# Side-chain swaps in a minibinder against a HicB-like antitoxin

The target was a bacterial protein containing a HicB-like antitoxin domain, of the kind found in toxin-antitoxin systems.

Target sequence, possibly a single domain of the protein: MTKPKGKRKQRVRKIVTKYTVLIERDEETGQYCVSVPALPGCFTYGDTLEEAITNAEECIRGFLEASQKVGLPIPIEIELPVEALVIDE

Starting binder, 74 residues: SSLFRRSFARMEEKLAKVIKERLKKGDPKEEIISDLRDVYEINVKTNPRIKEELKKEWDKIIADFEELIDELQQ

Predicted starting complex, target first:
Amino acid sequence: MTKPKGKRKQRVRKIVTKYTVLIERDEETGQYCVSVPALPGCFTYGDTLEEAITNAEECIRGFLEASQKVGLPIPIEIELPVEALVIDE
Amino acid sequence: SSLFRRSFARMEEKLAKVIKERLKKGDPKEEIISDLRDVYEINVKTNPRIKEELKKEWDKIIADFEELIDELQQ
Repeated sequence: MTKPKGKRKQRVRKIVTKYTVLIERDEETGQYCVSVPALPGCFTYGDTLEEAITNAEECIRGFLEASQKVGLPIPIEIELPVEALVIDE
Repeated sequence: SSLFRRSFARMEEKLAKVIKERLKKGDPKEEIISDLRDVYEINVKTNPRIKEELKKEWDKIIADFEELIDELQQ
């Protein structure tokens, strides 16, 4: 029986997930600055909102690739549907 | 901007934990530093708009981690 080298791979599925992005307009430059709360250090910007969104997708992809190389954990963000009772009156 | 700098500082804290764990596993310093340089290169490739800001911050980060590793291996 061979000793496993490092941690044995568990039953893990690759998950295509989403990440919340924050887009803020810089009032001095008019640029749309993008940050990703789950991925500290993942930043970009665009001259238009559409460009900022496109740049964010590429920045996130690169950040996840880089995280794998250096050993940073890749967080998973999911939406949890939560129902709550709202009392009117 | 201060949001950019704070986000980068948070990333640096997470990296410090990873580097300490890798040193405990026996990863050599040169492999860890090479991976950090790869992170920089990937970030520049996928985010060239902030190349100058990235270079400034990553030069400092890599120098800091080289020093940290040297201190931890004494």

The target's site comprised a loop carrying P40 and G41, a strand carrying F43 to G46, a helical face from E51 to V70, and the following loop with L72. Binder helix 1 lay along the loops and F43, helix 2 lay against the target helix, and the loop after helix 2 reached the strand.

All structures and changes in binding described here were computed, not measured. Each candidate was made from, and compared with, the best binder up to that point, called the working design. Swaps always refer to the binder.

## 1. E53D

Binder E53, in helix 3, had no persistent contact with the target. Predicted affinity for E53D was improved, and the swap was carried forward. The aspartate, equally charged but shorter, also made no lasting contact, so the contacts did not explain the gain.

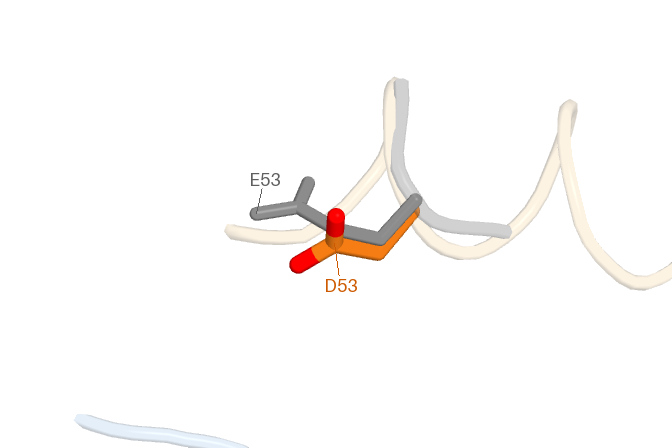
E53D, with no target residue near enough to draw; close-ups show old side chains in gray, new ones in orange and target residues in blue. The close-ups each come from a single predicted structure, whose polar contacts are dashed; a bond that most other predictions lack is treated as absent in the text.

## 2. S7L/M11I/R49N

In helix 1, S7 hydrogen-bonded to the backbone of target G41, and M11 rested on target P40 and G41. Binder loop residue R49 lay against target Y45 and formed salt bridges with target D47 and E51. The variant's predicted affinity was far lower than the working design's. No reliable bound arrangement emerged. Losing the serine hydroxyl or the arginine charge could have contributed, but the swaps were not separated.

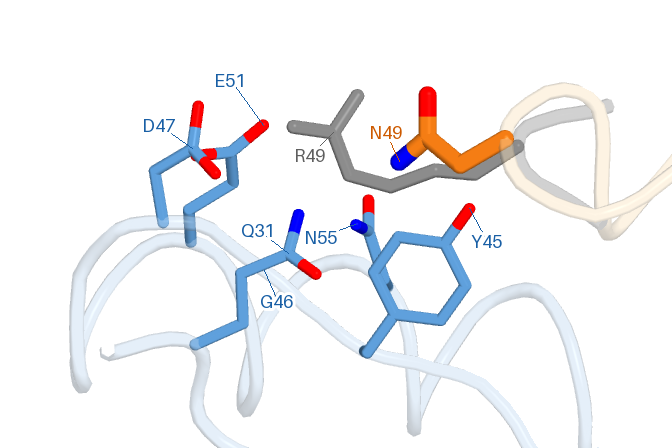
R49N with target Q31, Y45, D47, E51 and N55.

## 3. F8L/R22E/L36F

In helix 1, F8 grazed target G41, and R22 hydrogen-bonded to the backbone of target V70. L36, in helix 2, only brushed V70. With these swaps, the design was predicted to bind much more weakly and could not be placed with confidence. Glutamate cannot replace arginine as a donor to a backbone carbonyl, although either hydrophobic swap might also have disturbed the binder's packing.

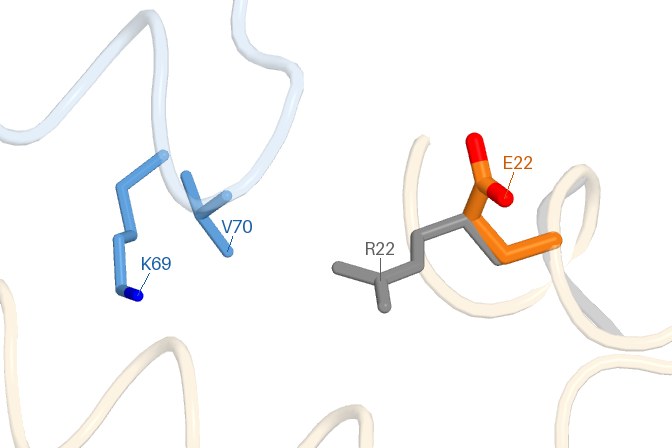
R22E, overlaid on the working design's pose, with target K69 and V70.

## 4. M11L/T46S/I50A

M11 touched target P40 and G41, T46 in helix 2 touched target G62, and I50 in the binder loop touched target Y45. Predicted affinity was improved, and all three swaps entered the working design.

L11 kept P40, S46 lightly contacted target E58, C59 and G62, and A50 met target F43 as well as Y45. Binder F4 gained Y45, and R49 gained target G46 and a hydrogen bond to target Q31, while S7 lost its backbone-to-backbone bond with G41. Smaller side chains may have let the binder settle closer to the strand, but no single swap could be credited.

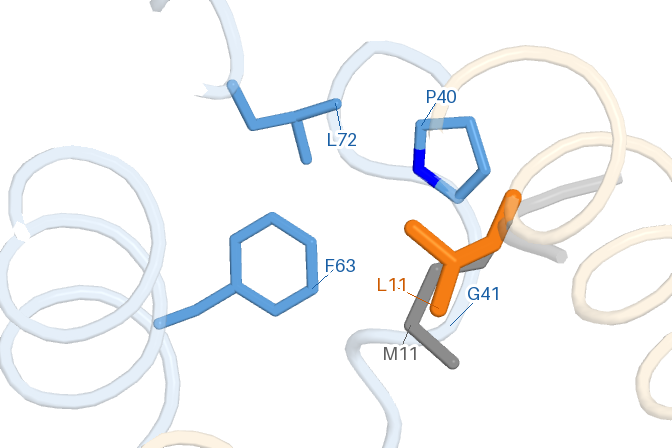
M11L with target P40, G41, F63 and L72.

## 5. F8N/L11N/A50L

F8 lay on target G41 and F43, L11 on target P40, and A50 on target F43 and Y45. Computed affinity was far lower than for the working design, with no dependable pose. The asparagines may have placed polar amides against a largely nonpolar patch, or the leucine may have crowded the strand.

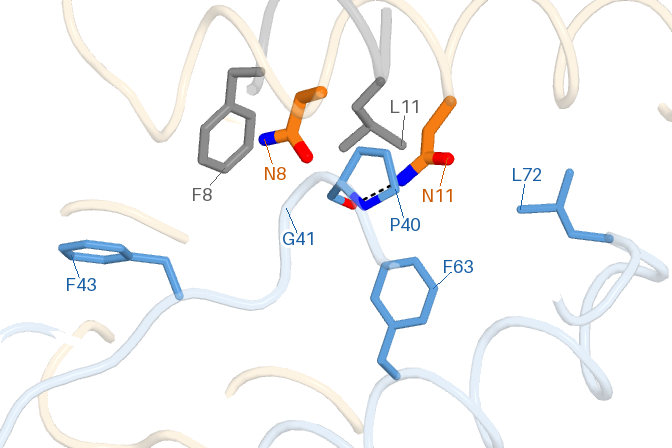
L11N and F8N with target P40, G41, F43, F63 and L72.

## 6. R10E

R10, in helix 1, leaned on target P40. Once R10E was introduced, the binder was predicted to be neither tighter nor weaker, and the swap was not kept. E10 still touched P40, suggesting that the contact relied on the side chain's aliphatic stem and was indifferent to charge.

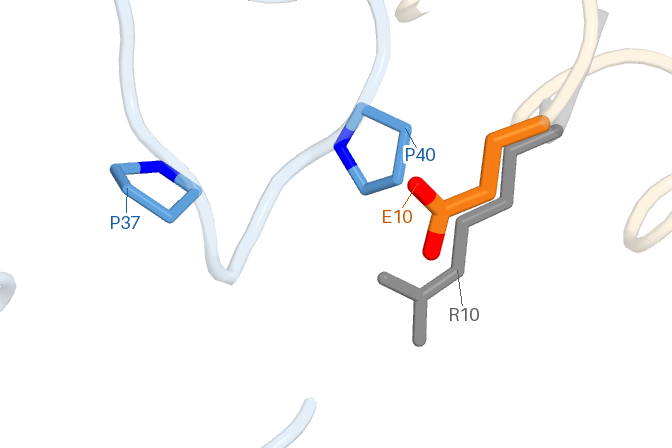
R10E with target P37 and P40.

## 7. V39F

V39, in helix 2, sat against target A66 and V70. Predicted affinity for V39F was compromised, so valine stayed. The ring additionally reached target F63 and L72, and other contacts appeared, including a hydrogen bond from binder K51 to target Q31. However, binder F4, I42 and N47 lost target Y45, E65 and C59, respectively. The extra bulk probably shifted the binder, at a cost the new contacts did not repay.

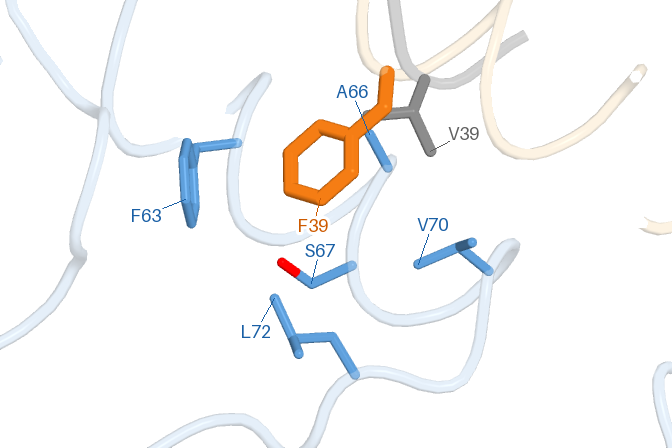
V39F with target F63, A66, S67, V70 and L72.

## 8. K14R

K14, in helix 1, contacted target P40. The variant's predicted affinity was similar to that of the working design, which kept lysine. R14 left P40 for target L72 and a hydrogen bond to the backbone of target P73, apparently an even trade.

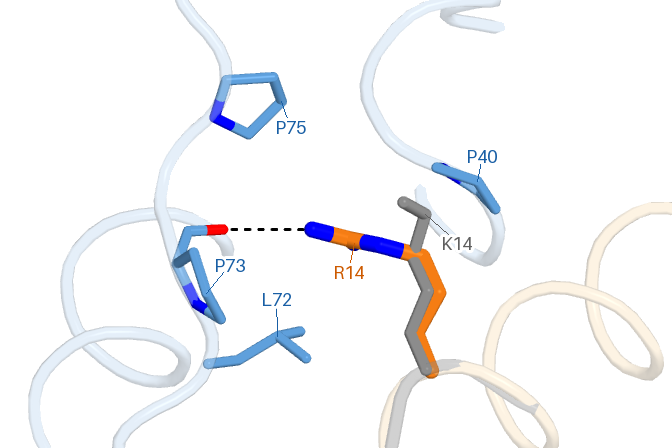
K14R with target P40, L72, P73 and P75.

## 9. F8V/R22N/R49Q

F8 covered target G41 and F43, and R22 bonded to the backbone of target V70. R49 engaged target Q31, Y45 and G46 and paired with the acidic D47 and E51. These swaps gave a weaker predicted binder and were dropped.

V8 and N22 kept only marginal contact with their former partners, and Q49 hydrogen-bonded to target N55 instead of forming salt bridges. Each replacement was smaller and gave up interactions, so any of them could have contributed.

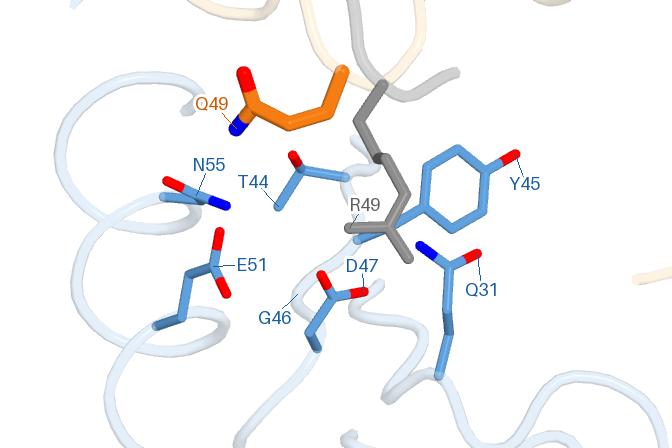
R49Q with target Q31, Y45, D47, E51 and N55.

## 10. F8W/D35P/R49Q

F8 again started on target G41 and F43, and R49 on the target's strand and acidic pair. D35, in helix 2, skimmed target K69 and V70. Predicted affinity was severely compromised, and the binder's placement was uncertain. Proline may have distorted the helix, although the bulky tryptophan and the lost positive charge were also plausible causes.

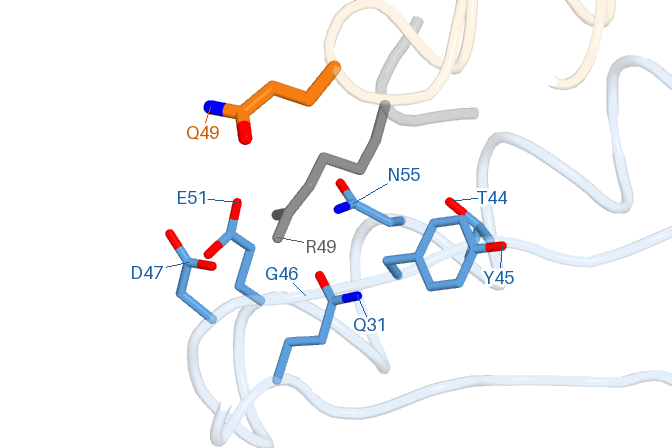
R49Q, overlaid on the working design's pose, with target Q31, Y45, D47, E51 and N55.

## 11. N47I

N47, in the binder loop, hydrogen-bonded to target T44 and the backbone of F43, and touched target C59. Modelled affinity was far lower than the working design's, so asparagine remained.

I47 made no stable target contact. Binder R49 also lost target Q31, Y45 and G46, although binder L36 gained target V70 and binder K51 gained Y45. Isoleucine's side chain cannot hydrogen-bond, which suggested that the asparagine amide had anchored the whole loop to the strand.

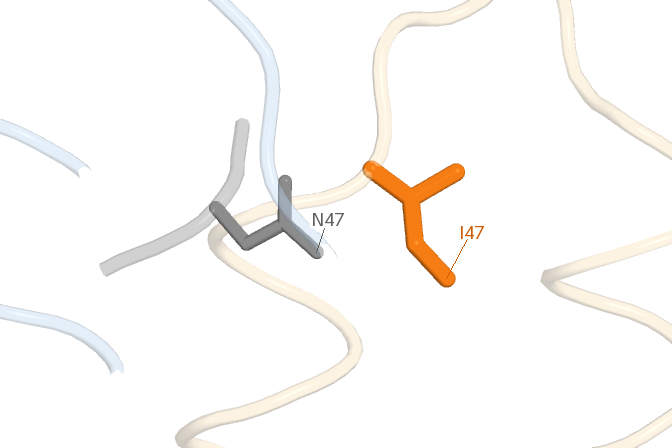
N47I, with the earlier binder overlaid on the new pose and no target residue near enough to draw.

## 12. I42N

I42, in helix 2, spanned target G62, E65 and A66. With I42N, the design became a much weaker predicted binder and was set aside. N42 retained only G62. Binder D35 gained target K69, but binder D38 lost its packing there, and F4 and N47 lost target Y45 and C59. Glycine and alanine leave a shallow nonpolar surface on the target helix, which isoleucine probably covered better than a polar amide.

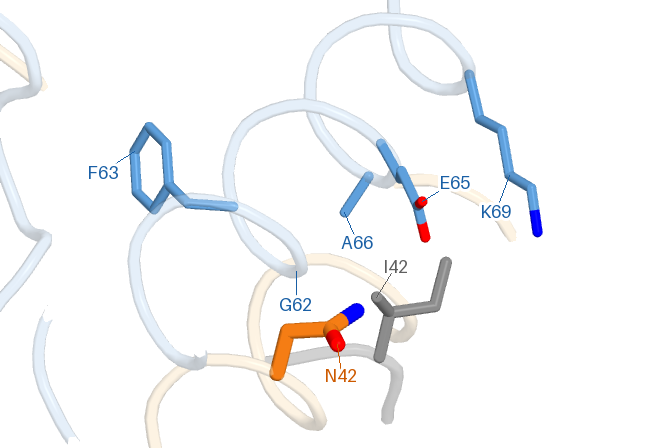
I42N with target G62, F63, E65, A66 and K69.

## 13. R49L

R49 hydrogen-bonded to target Q31, lay over Y45 and G46, and made salt bridges with target D47 and E51. Predicted affinity for R49L was heavily compromised, and arginine was retained. L49 kept only Y45, and binder F4, I42 and N47 also lost contacts. This isolated swap indicated that nonpolar contact could not replace arginine's charge and hydrogen bonding, consistent with the combinations containing R49N or R49Q.

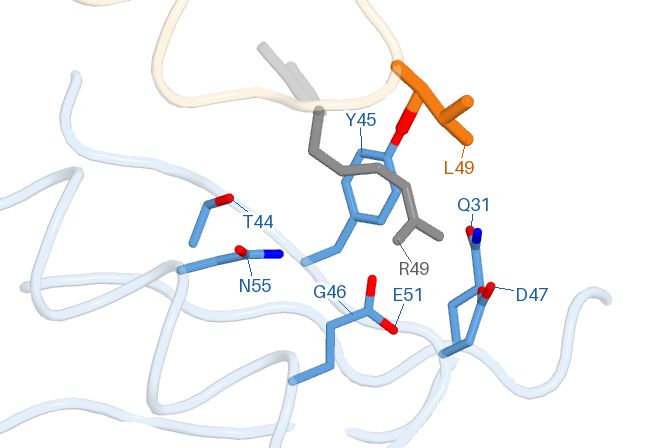
R49L with target Q31, Y45, G46, D47 and E51.

## 14. F8Y/K14R/D35F

F8 rested on target G41 and F43, K14 touched target P40, and D35 was at the fringe of target K69 and V70. Predicted affinity fell far below the working design's, and no trustworthy complex was obtained. Because K14R alone had been neutral, the added hydroxyl at 8, the ring at 35, or the combination was the likelier cause.

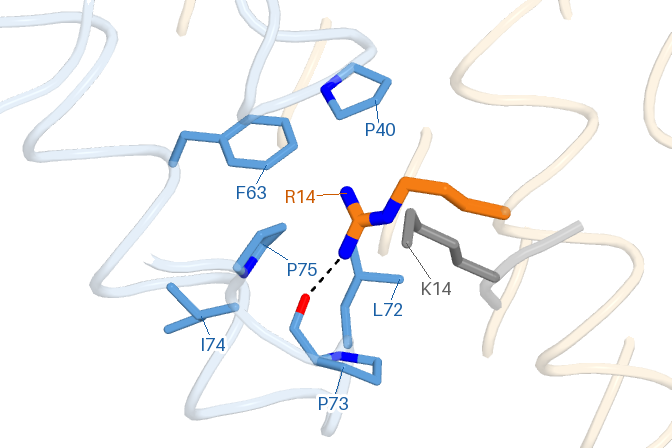
K14R with target P40, F63, L72, P73, I74 and P75.

## 15. K14L

K14 lay beside target P40. Once K14L was introduced, predicted binding was neither tighter nor weaker, and lysine stayed. L14 preserved the P40 contact, while binder F4 lost target Y45. Together with K14R, this suggested a tolerant position that needed no charge.

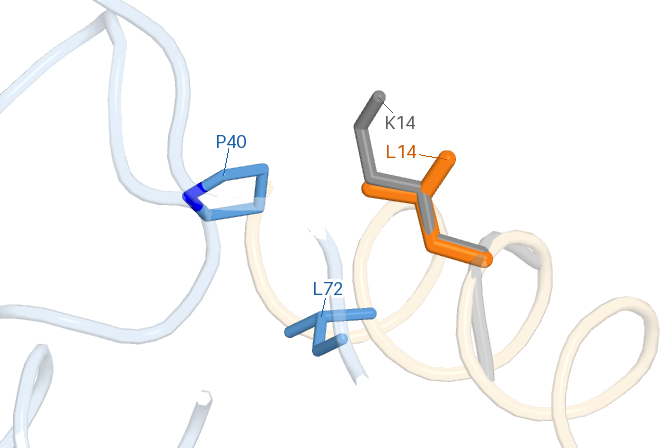
K14L with target P40 and L72.

## 16. V39A

V39 contacted target A66 and V70. Predicted affinity for V39A was improved, and it became the working design. A39 kept A66 and gave up V70, so added contact did not explain the gain. Given the loss with phenylalanine, a small side chain may have let the two helices sit together more comfortably.

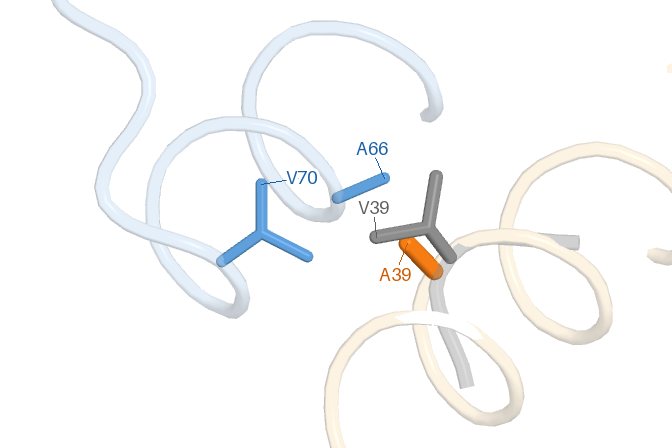
V39A with target A66 and V70.

## The final design and what the target favored

The best design overall carried M11L/V39A/T46S/I50A/E53D and was predicted to bind far better than the starting binder, with a confidently modelled interface. In this complex, binder D53 hydrogen-bonded to target Y45, a contact not seen when the swap was first made.

Final binder: SSLFRRSFARLEEKLAKVIKERLKKGDPKEEIISDLRDAYEINVKSNPRAKEDLKKEWDKIIADFEELIDELQQ

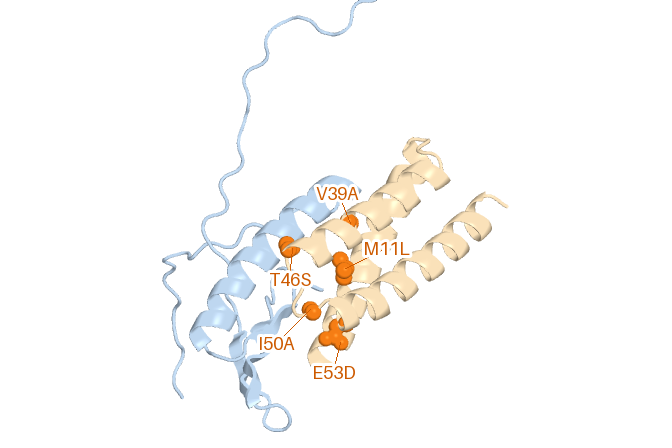
The final complex, with the target in pale blue, the binder in pale orange and side chains that differ from the start as orange spheres.

The predictions favored a polar anchor in the binder loop: asparagine at 47, bonding to target T44 and the F43 backbone, and arginine at 49, reaching target Q31, Y45, D47 and E51. Against the target helix, they favored nonpolar isoleucine at 42 and small alanine at 39. Leucine at 11, serine at 46 and alanine at 50 were supported only as a group, and aspartate at 53 was preferred for unclear reasons.

Binder positions 10 and 14 tolerated changes of charge. S7, F8 and R22 remained on the target's loops, but were only ever replaced in combinations, so the case for keeping each was weaker. The clearest changes to avoid, by these predictions, were nonpolar replacements at 47 or 49, a polar amide at 42, and aromatic bulk at 39.